Researcher: The target is the DUF2958 domain-containing protein from Halarsenatibacter silvermanii.

Target sequence: MQLLTGEMRERLPTPEEIREEDDPKALAKFFHPTSGWSWYATAFDPEREIFLGLVDGQFLEYGTFSLAELEKASGALGLGVERDRFFDPLPISKLREKLERGEHV

Starting nanobody, numbered sequentially: QVQLQESGGGLVQAGGSLRLSCAASGIDIRDYDAAWYRQTPGKQRERIAIIFIFGLPIYVDSVKGRFTISRDDAKNTMYLQMNSLIPEDTAVYYCNLIKFLIGSRETFWGRGTQVTVSS

Modelled complex:
């Protein structure tokens, strides 16, 4: 599955474009079926091909993660990281609350 | 063998300033997000500032406006400028590099440097 489409490249802001936003929106979700990790992008740097967003792994951590790393993954059934095509964008503050309560997003 | 070495800590009076440095060897910091943490006895280590690969910094409220994180990728070094210090800033300060991988995180820590702010 293509993780970053041309439409998404046009739709995702750069990190600089959101630097002054206190509560940016999570605009995309990626998930790794076998590890249970998820990534929620608020921005994308097209020059470096690096996302900024929330990483839901051992902890909820706001940081960077690369498109190349996401694309390199191999899952247990040969499945890699997938894009959630049904993800509804929401502010990071609300996303954190839902994830901390174990709610589906 | 990756090593992160903090320096610049010490004793300072309230209202004073310190500049912490973290020199890295065995690793190229331009591939990592860089952060400063601090820890007081009996509490968990707290991230107080992070500067992302593309240079954007974020701070916790308690240090915002007083502390400045920076990175000099050419010198393989990160910094924390601490101004207007208060006794509550007394802690061991740790530098940290982090990169997210699939299902894991690659992270490295310094050994820590003590900062003591007297009233």
């Amino acid at each position: 599955m293509q993780l970053l489409t041309g439409e998404m490249r046009e739709r995702l802001p750069t990190p600089e474009e959101i630097r002054e936003e206190d509560d940016p929106k999570a605009l995309a979700k990626f998930f790794h079926p076998t590890s249970g990790w998820s990534w929620y992008a608020t921005a994308f740097d097209p020059e470096r091909e690096i996302f900024l967003g929330l990483v839901d792994g051992q902890f909820l951590e706001y940081g960077t993660f690369s498109l190349a790393e996401l694309e390199k993954a191999s899952g247990a059934l040969g499945l890699g990281v997938e894009r959630d095509r049904f993800f509804d964008p929401l502010p990071i503050s609300k996303l954190r609350e839902k994830l901390e309560r174990g709610e589906h997003v | 063998q990756v090593q992160l070495q903090e320096s610049g800590g010490g004793l300072v009076q309230a209202g004073g300033s310190l500049r912490l440095s973290c020199a890295a060897s065995g690793i190229d910091i331009r591939d990592y997000d860089a952060a400063w943490y601090r820890q007081t006895p009996g509490k968990q280590r707290e991230r107080i500032a992070i500067i992302f690969i593309f240079g954007l910094p974020i701070y916790v409220d308690s240090v915002k406006g007083r502390f400045t994180i920076s990175r000099d990728d050419a010198k393989n070094t990160m910094y924390l400028q601490m101004n207007s210090l208060i006794p509550e800033d007394t802690a061991v300060y740790y530098c940290n590099l982090i990169k997210f991988l699939i299902g894991s995180r690659e992270t490295f820590w310094g050994r820590g440097t003590q900062v003591t702010v007297s009233s």

Modeller: All structures and binding effects here come from computation rather than measurement.

Researcher: What do Asp33Phe, Gly103Asn and Ser104Gly do to the nanobody?

Modeller: The modelled interaction gets much weaker, and no reliable binding pose emerges. In CDR1, Asp33 hydrogen-bonds to both the side chain and backbone of the target's Thr64. A phenyl ring cannot do that, which may matter more than the changes at the lightly engaged CDR3 positions 103 and 104.

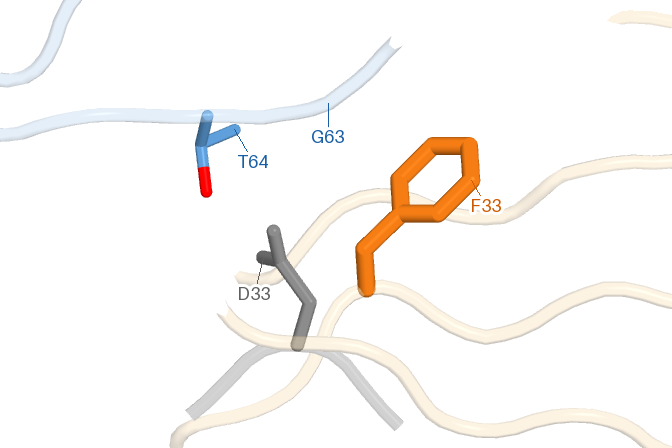
Asp33Phe beside target Gly63 and Thr64, with the old side chain gray, the new one orange and target residues blue. Each close-up shows one of several predicted models, with close polar atoms joined by dashes; some don't hold up in repeat predictions, and the text doesn't count them.

Researcher: What about Ile102Gly with Gly103Asn?

Modeller: This mutant is a better predicted binder and becomes the parent, the design that further replacements build on. Position 102 gives up its packing against target residues including His32, Trp39 and Glu69. In exchange, Asn103 settles against the target's Ser35, Trp37 and Trp39, which glycine only grazed, and the nanobody's Phe100 reaches Trp37. Flexibility at 102 may let CDR3 fit these tryptophans better.

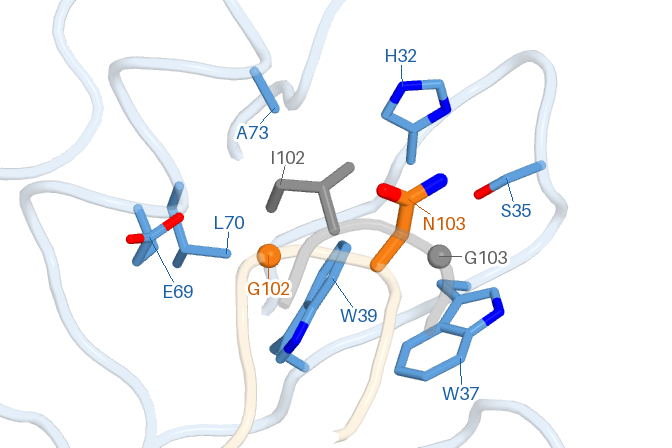
Ile102Gly and Gly103Asn near target His32, Trp37, Trp39 and Glu69.

Researcher: And Phe52Lys, Leu56Phe and Phe100Glu?

Modeller: They make a far poorer predicted binder, with no dependable pose. In the parent, CDR2's Phe52 rests on target Leu52, Tyr62, Gly63 and Thr64, Leu56 on Arg19, and Phe100 on Trp37, Val55 and Glu61. Putting charges in place of both rings probably suits these partly hydrophobic patches badly.

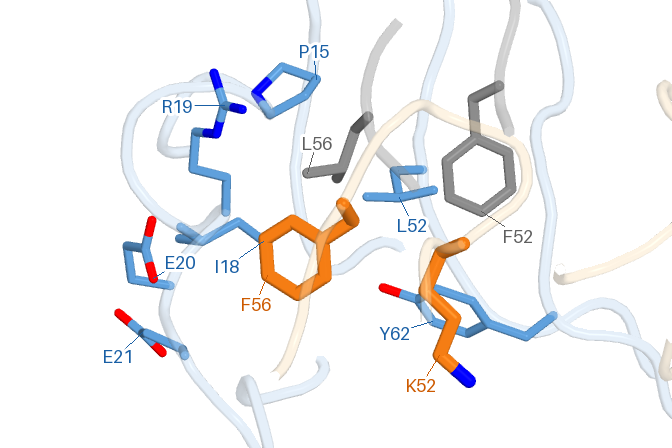
Leu56Phe and Phe52Lys near target Arg19, Leu52 and Tyr62.

Researcher: How do Asp33Leu, Leu56Asp and Gly102His fare?

Modeller: The modelled interaction is much weaker, and the nanobody's placement is uncertain. Leucine cannot reproduce Asp33's hydrogen bonds to target Thr64. Histidine could also crowd CDR3 near target Trp39, though without a trustworthy pose that is conjecture.

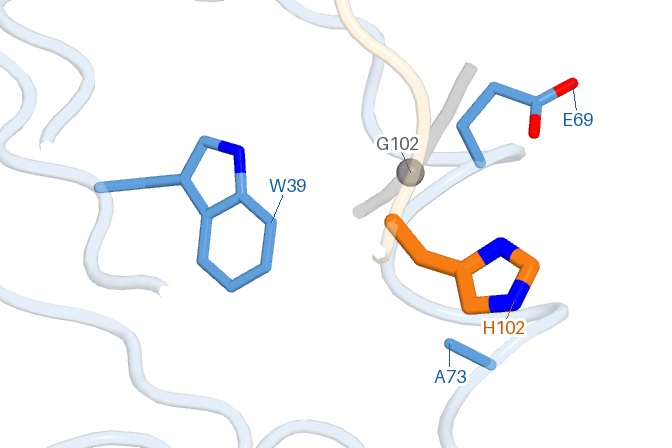
Gly102His near target Trp39, Glu69 and Ala73.

Researcher: What happens with Pro57Phe, Ile58Val, Asn103Gln and Arg105Ser?

Modeller: The result is a far poorer predicted binder. Gln103 gains hydrogen bonds to target Ser35 and the Ser74 backbone, but Phe57, Val58 and Ser105 make no lasting contact. Packing on target Tyr62 and Phe59 is lost, as is Arg105's salt bridge to Glu61, and these losses plausibly outweigh the new bonds.

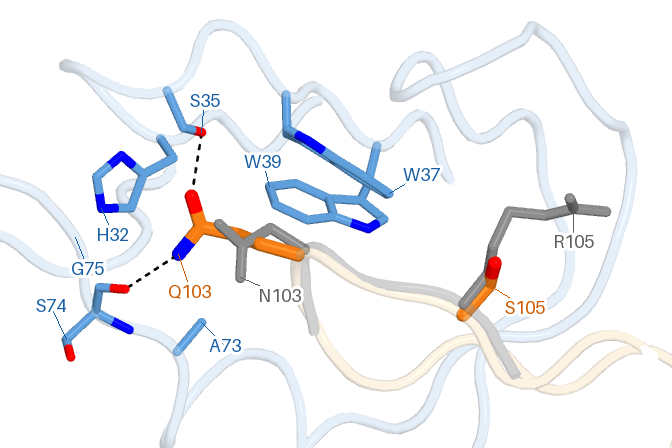
Asn103Gln and Arg105Ser, with target Ser35, Trp37, Trp39 and Ser74.

Researcher: What of Phe54Tyr, Phe100Tyr and Ser104Gly?

Modeller: The modelled interaction weakens sharply. Tyr54 adds contact with target Ile50, and Tyr100 hydrogen-bonds to Glu61. However, position 100 leaves target Trp37, and Asn103 stops packing against Trp39. A looser hold on the tryptophans is a possible cause.

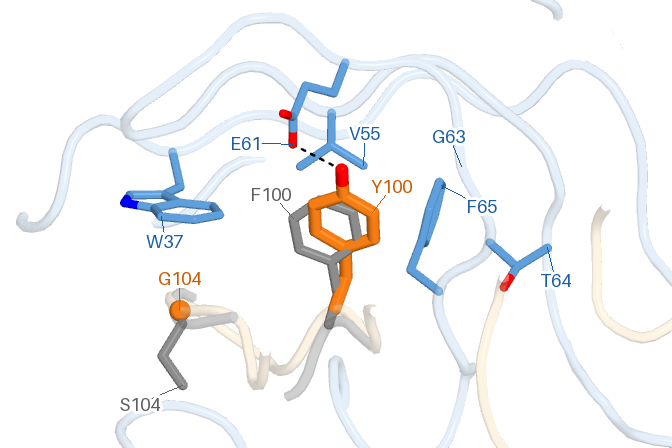
Phe100Tyr and Ser104Gly near target Trp37, Val55 and Glu61.

Researcher: Suppose the mutant carries Asp33Asn, Ile50Val, Phe54Asn and Arg105Glu.

Modeller: It is a much poorer predicted binder, without a credible pose. Glu105 would put a negative charge where arginine paired with target Glu61, and Asn54 removes a ring from target Pro15, Leu52 and Thr64. Either could hurt, as could altering Asp33's hydrogen bonding.

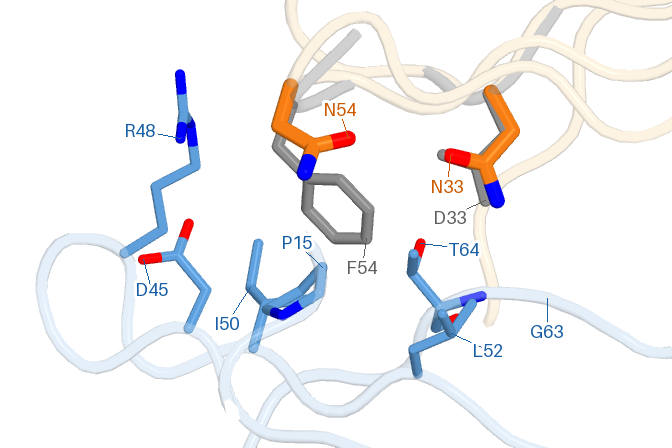
Phe54Asn and Asp33Asn, laid onto the parent's pose, near target Pro15, Leu52 and Thr64.

Researcher: Where do Phe54Trp, Leu56Tyr and Ile98Ala lead?

Modeller: To a weaker modelled interaction. Trp54 hydrogen-bonds to target Asp45, and Tyr56 spreads from Arg19 onto Pro15 and Leu52. Meanwhile, the nanobody's Phe52 loses target Thr64, its Ile53 loses Arg48 and Ile50, and Ala98 has no stable contact. The larger rings may displace their CDR2 neighbours.

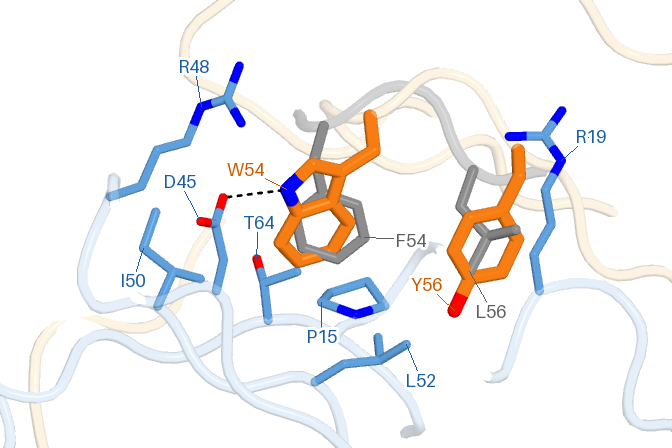
Phe54Trp and Leu56Tyr near target Pro15, Arg19 and Asp45.

Researcher: And Phe54Trp and Leu56Tyr combined with Asp33Thr and Ser104Asn?

Modeller: That mutant is a far poorer predicted binder. The rings make the same contacts as before, but Thr33 only brushes target Thr64, without aspartate's hydrogen bonds. The nanobody's framework Arg47 also loses its bond to the target's Tyr62 backbone. Weaker anchoring along this strand could explain the steeper fall.

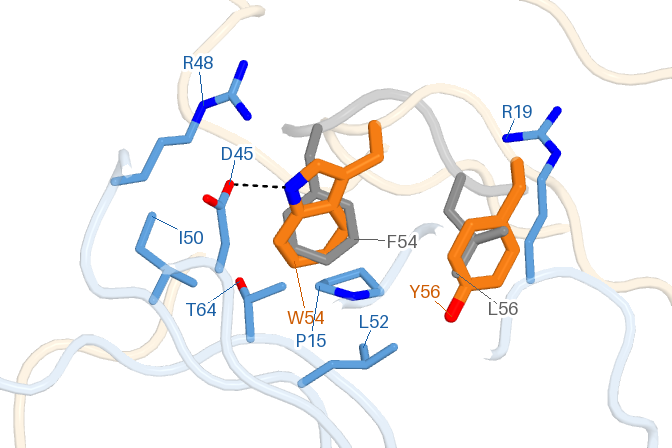
Phe54Trp and Leu56Tyr, with target Asp45, Ile50, Leu52 and Thr64.

Researcher: What comes of Phe52Val and Leu101Asp?

Modeller: The modelled interaction gets much weaker. Val52 still meets target Leu52 and Thr64 but falls short of Tyr62 and Gly63. Asp101 places a negative charge beside target Glu69, where leucine had packed. Lost coverage and repulsion may both contribute.

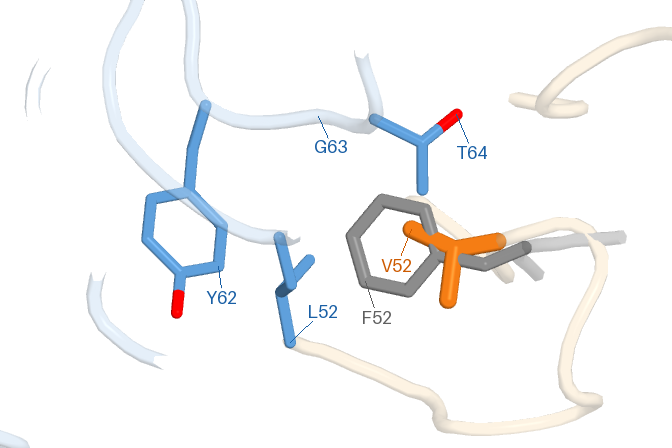
Phe52Val near target Leu52, Tyr62, Gly63 and Thr64.

Researcher: How about Ile58Leu, Ile98Leu and Asn103Ile?

Modeller: These give a better predicted binder, and all three pass into the new parent. Ile103 keeps target Ser35, Trp37 and Trp39 and adds His32, while Leu58 still lies against Tyr62 and Leu98 still skims Glu61. A branched hydrophobic side chain plausibly suits the aromatic patch, although its effect is not isolated.

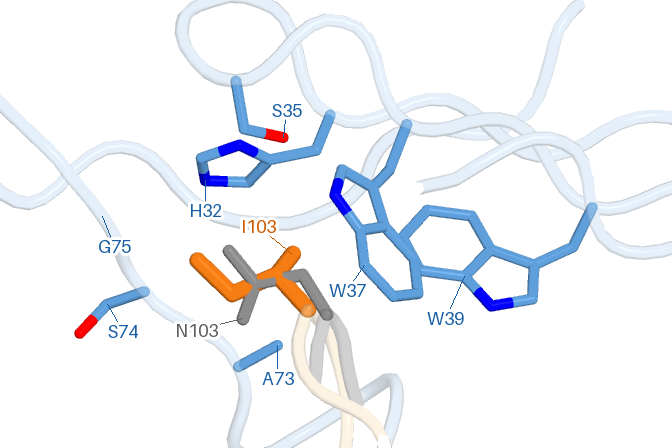
Asn103Ile near target His32, Ser35, Trp37 and Trp39.

Researcher: What do Phe52Leu and Ile103Phe do?

Modeller: They weaken the modelled interaction. Phe103 trades target Ser35 for Ala73, Ser74 and Val81, but leucine at 52, like valine, misses target Tyr62 and Gly63. The nanobody's framework Lys64 also loses a salt bridge to target Asp22. The broader CDR3 contact apparently does not compensate.

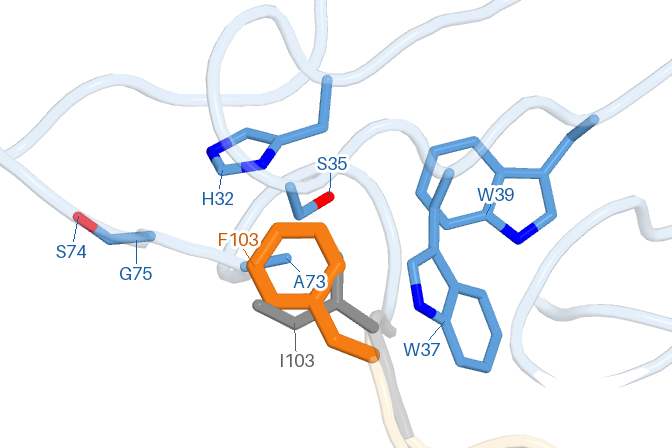
Ile103Phe near target His32, Trp37, Trp39 and Ala73.

Researcher: And Phe52Ser, Gly102Tyr and Arg105Leu?

Modeller: This is a much poorer predicted binder. Tyr102 makes a backbone hydrogen bond to target Glu69, but Leu105 gives up arginine's contacts with Gln58, Phe59 and Glu61. Ser52 hardly reaches the target, and vacating the surface that Phe52 covered is probably costly.

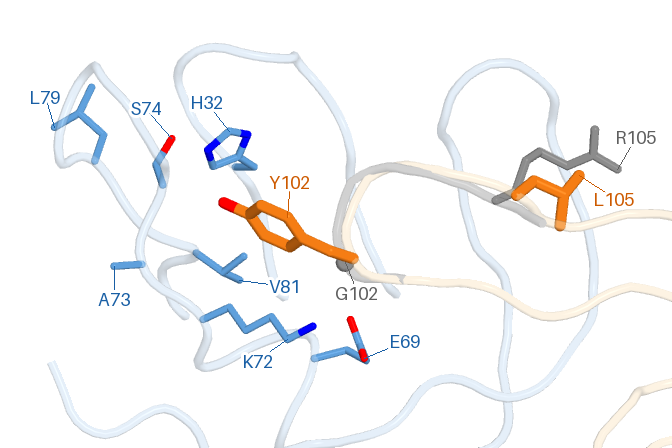
Gly102Tyr and Arg105Leu, with target His32, Glu69 and Ala73.

Researcher: What follows from Phe52Met, Leu98Phe, Leu101Phe and Ile103Asn?

Modeller: A far weaker modelled interaction. Met52 retains target Leu52, Tyr62 and Thr64 but misses Gly63, while Asn103 loses His32 and Ser35. Phe101 packs against target Glu69, and Phe98 makes only glancing contacts. The added rings seem not to offset the thinner packing at 52 and 103.

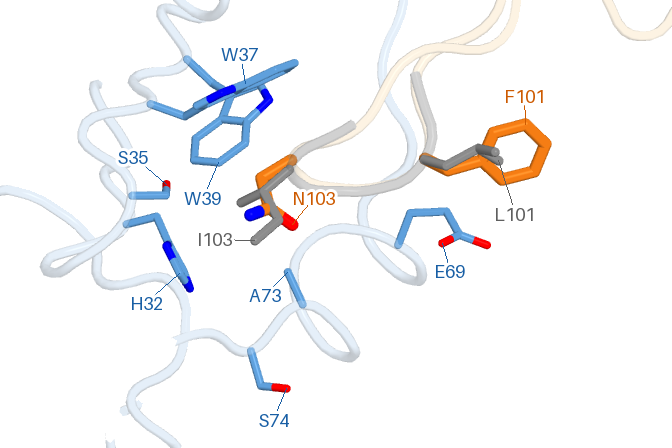
Ile103Asn and Leu101Phe near target His32, Trp37, Trp39 and Glu69.

Researcher: How does a mutant with Leu56Asp, Phe100Leu and Ser104Thr compare?

Modeller: It is a poorer predicted binder than the parent. Asp56 forms a salt bridge with target Arg19 but leaves Pro15. Leu100 holds only target Val55, losing Trp37 and Glu61, and Thr104 stays peripheral. An exposed ion pair may be worth less than the lost packing.

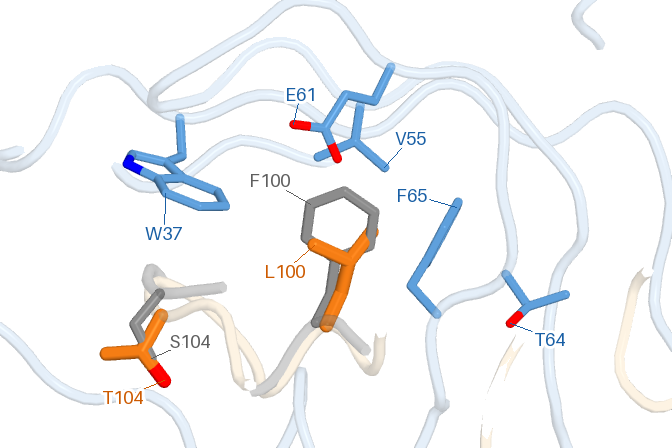
Phe100Leu and Ser104Thr near target Trp37, Val55 and Glu61.

Researcher: What about Leu58Asn, Phe100Asp, Leu101Glu and Arg105Lys?

Modeller: The modelled interaction becomes much weaker. Lys105 preserves the salt bridge to target Glu61, but Asp100 abandons Trp37 and Val55, and Asn58 scarcely meets Tyr62. Glu101 has no consistent partner. Two new acids likely sit badly near the target's Glu61 and Glu69.

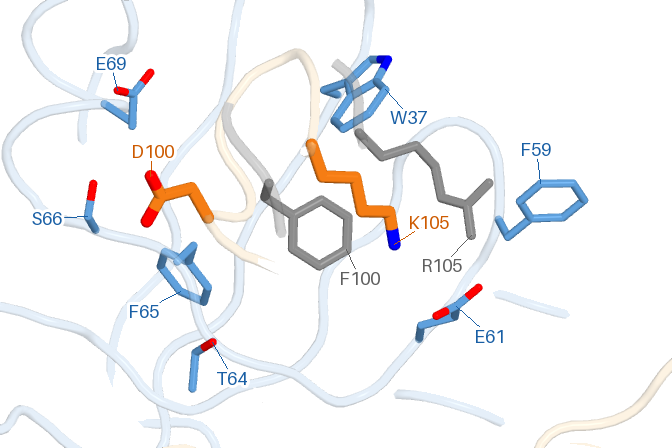
Phe100Asp and Arg105Lys near target Trp37, Phe59, Glu61 and Glu69.

Researcher: And Ile53Val, Phe54Met, Arg105Ala and Thr107Val?

Modeller: The modelled interaction gets stronger, so this mutant becomes the parent. Val53 keeps target Ile50, while Met54 stays on Pro15 and swaps Leu52 and Thr64 for Arg48 and Ile50. Ala105 loses the salt bridge to target Glu61, but the nanobody's Arg47 forms one instead. Ala105 remains against target Phe59, now joined by Val107 and Leu98. That hydrophobic cluster may help, though the four replacements cannot be separated.

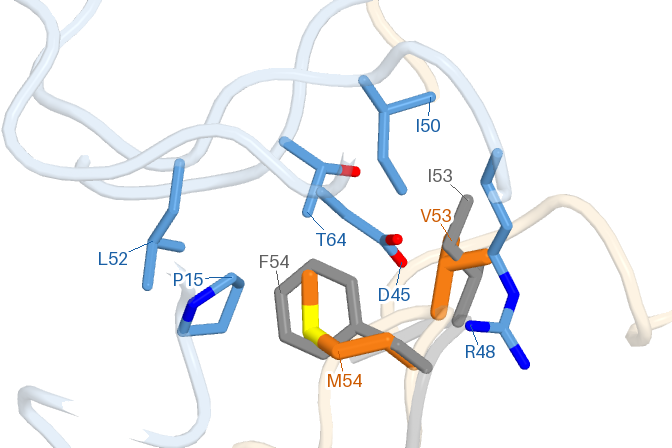
Phe54Met and Ile53Val near target Pro15, Arg48 and Ile50.

Researcher: What happens with Asp33Ser, Leu98Phe and Ile103Val?

Modeller: They yield a far poorer predicted binder. Ser33 fails to keep the hydrogen bonds to target Thr64, Phe98 comes away from Phe59, and the shorter Val103 loses Ser35. Each loosens a different part of the interface, so any of them could contribute.

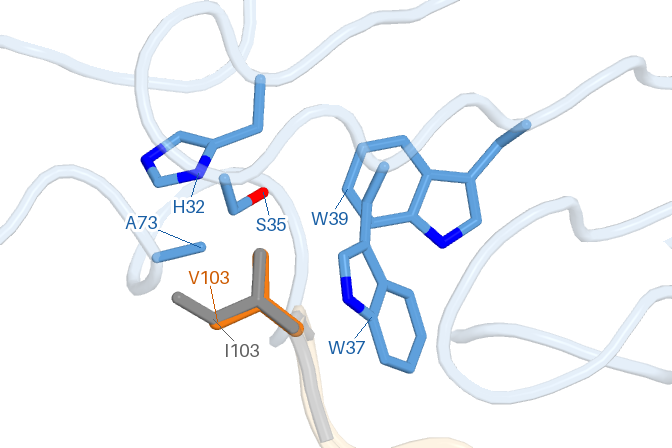
Ile103Val near target His32, Ser35, Trp37 and Trp39.

Researcher: Which design is best overall?

Modeller: The parent carrying Ile53Val, Phe54Met, Ile58Leu, Ile98Leu, Ile102Gly, Gly103Ile, Arg105Ala and Thr107Val. It is a far better predicted binder than the start, with a confidently modelled interface.

Its sequence is: QVQLQESGGGLVQAGGSLRLSCAASGIDIRDYDAAWYRQTPGKQRERIAIIFVMGLPLYVDSVKGRFTISRDDAKNTMYLQMNSLIPEDTAVYYCNLLKFLGISAEVFWGRGTQVTVSS

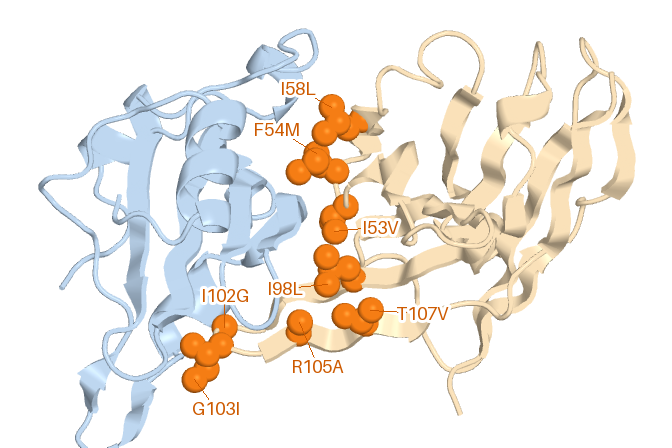
The final complex, with the target pale blue, the nanobody pale orange and side chains that differ from the start as orange spheres.

Researcher: So what does this target want from a binder?

Modeller: The predictions favor polar anchors along the target strand from Glu61 to Thr64, surrounded by well-fitted hydrophobic packing. On the nanobody, that means Asp33 hydrogen-bonding to target Thr64, Arg47 engaging Glu61 and the Tyr62 backbone, and Phe52 covering target Leu52 and Tyr62 through Thr64. Phe100 and Ile103, with glycine at 102, fit the patch around target Trp37 and Trp39. Aliphatic side chains at 98, 105 and 107 suit target Phe59, while those at 53, 54, 56 and 58 meet target Ile50, Pro15, Arg19 and Tyr62.

Every mutant that replaces Asp33, Phe52 or Phe100 is a poorer predicted binder, although each carries other replacements too. The predictions also disfavor acids at 100 and 101, near the target's glutamates, and enlarging 54 and 56 together. Extra hydrogen bonds or salt bridges seem a poor trade when the packing around them is lost.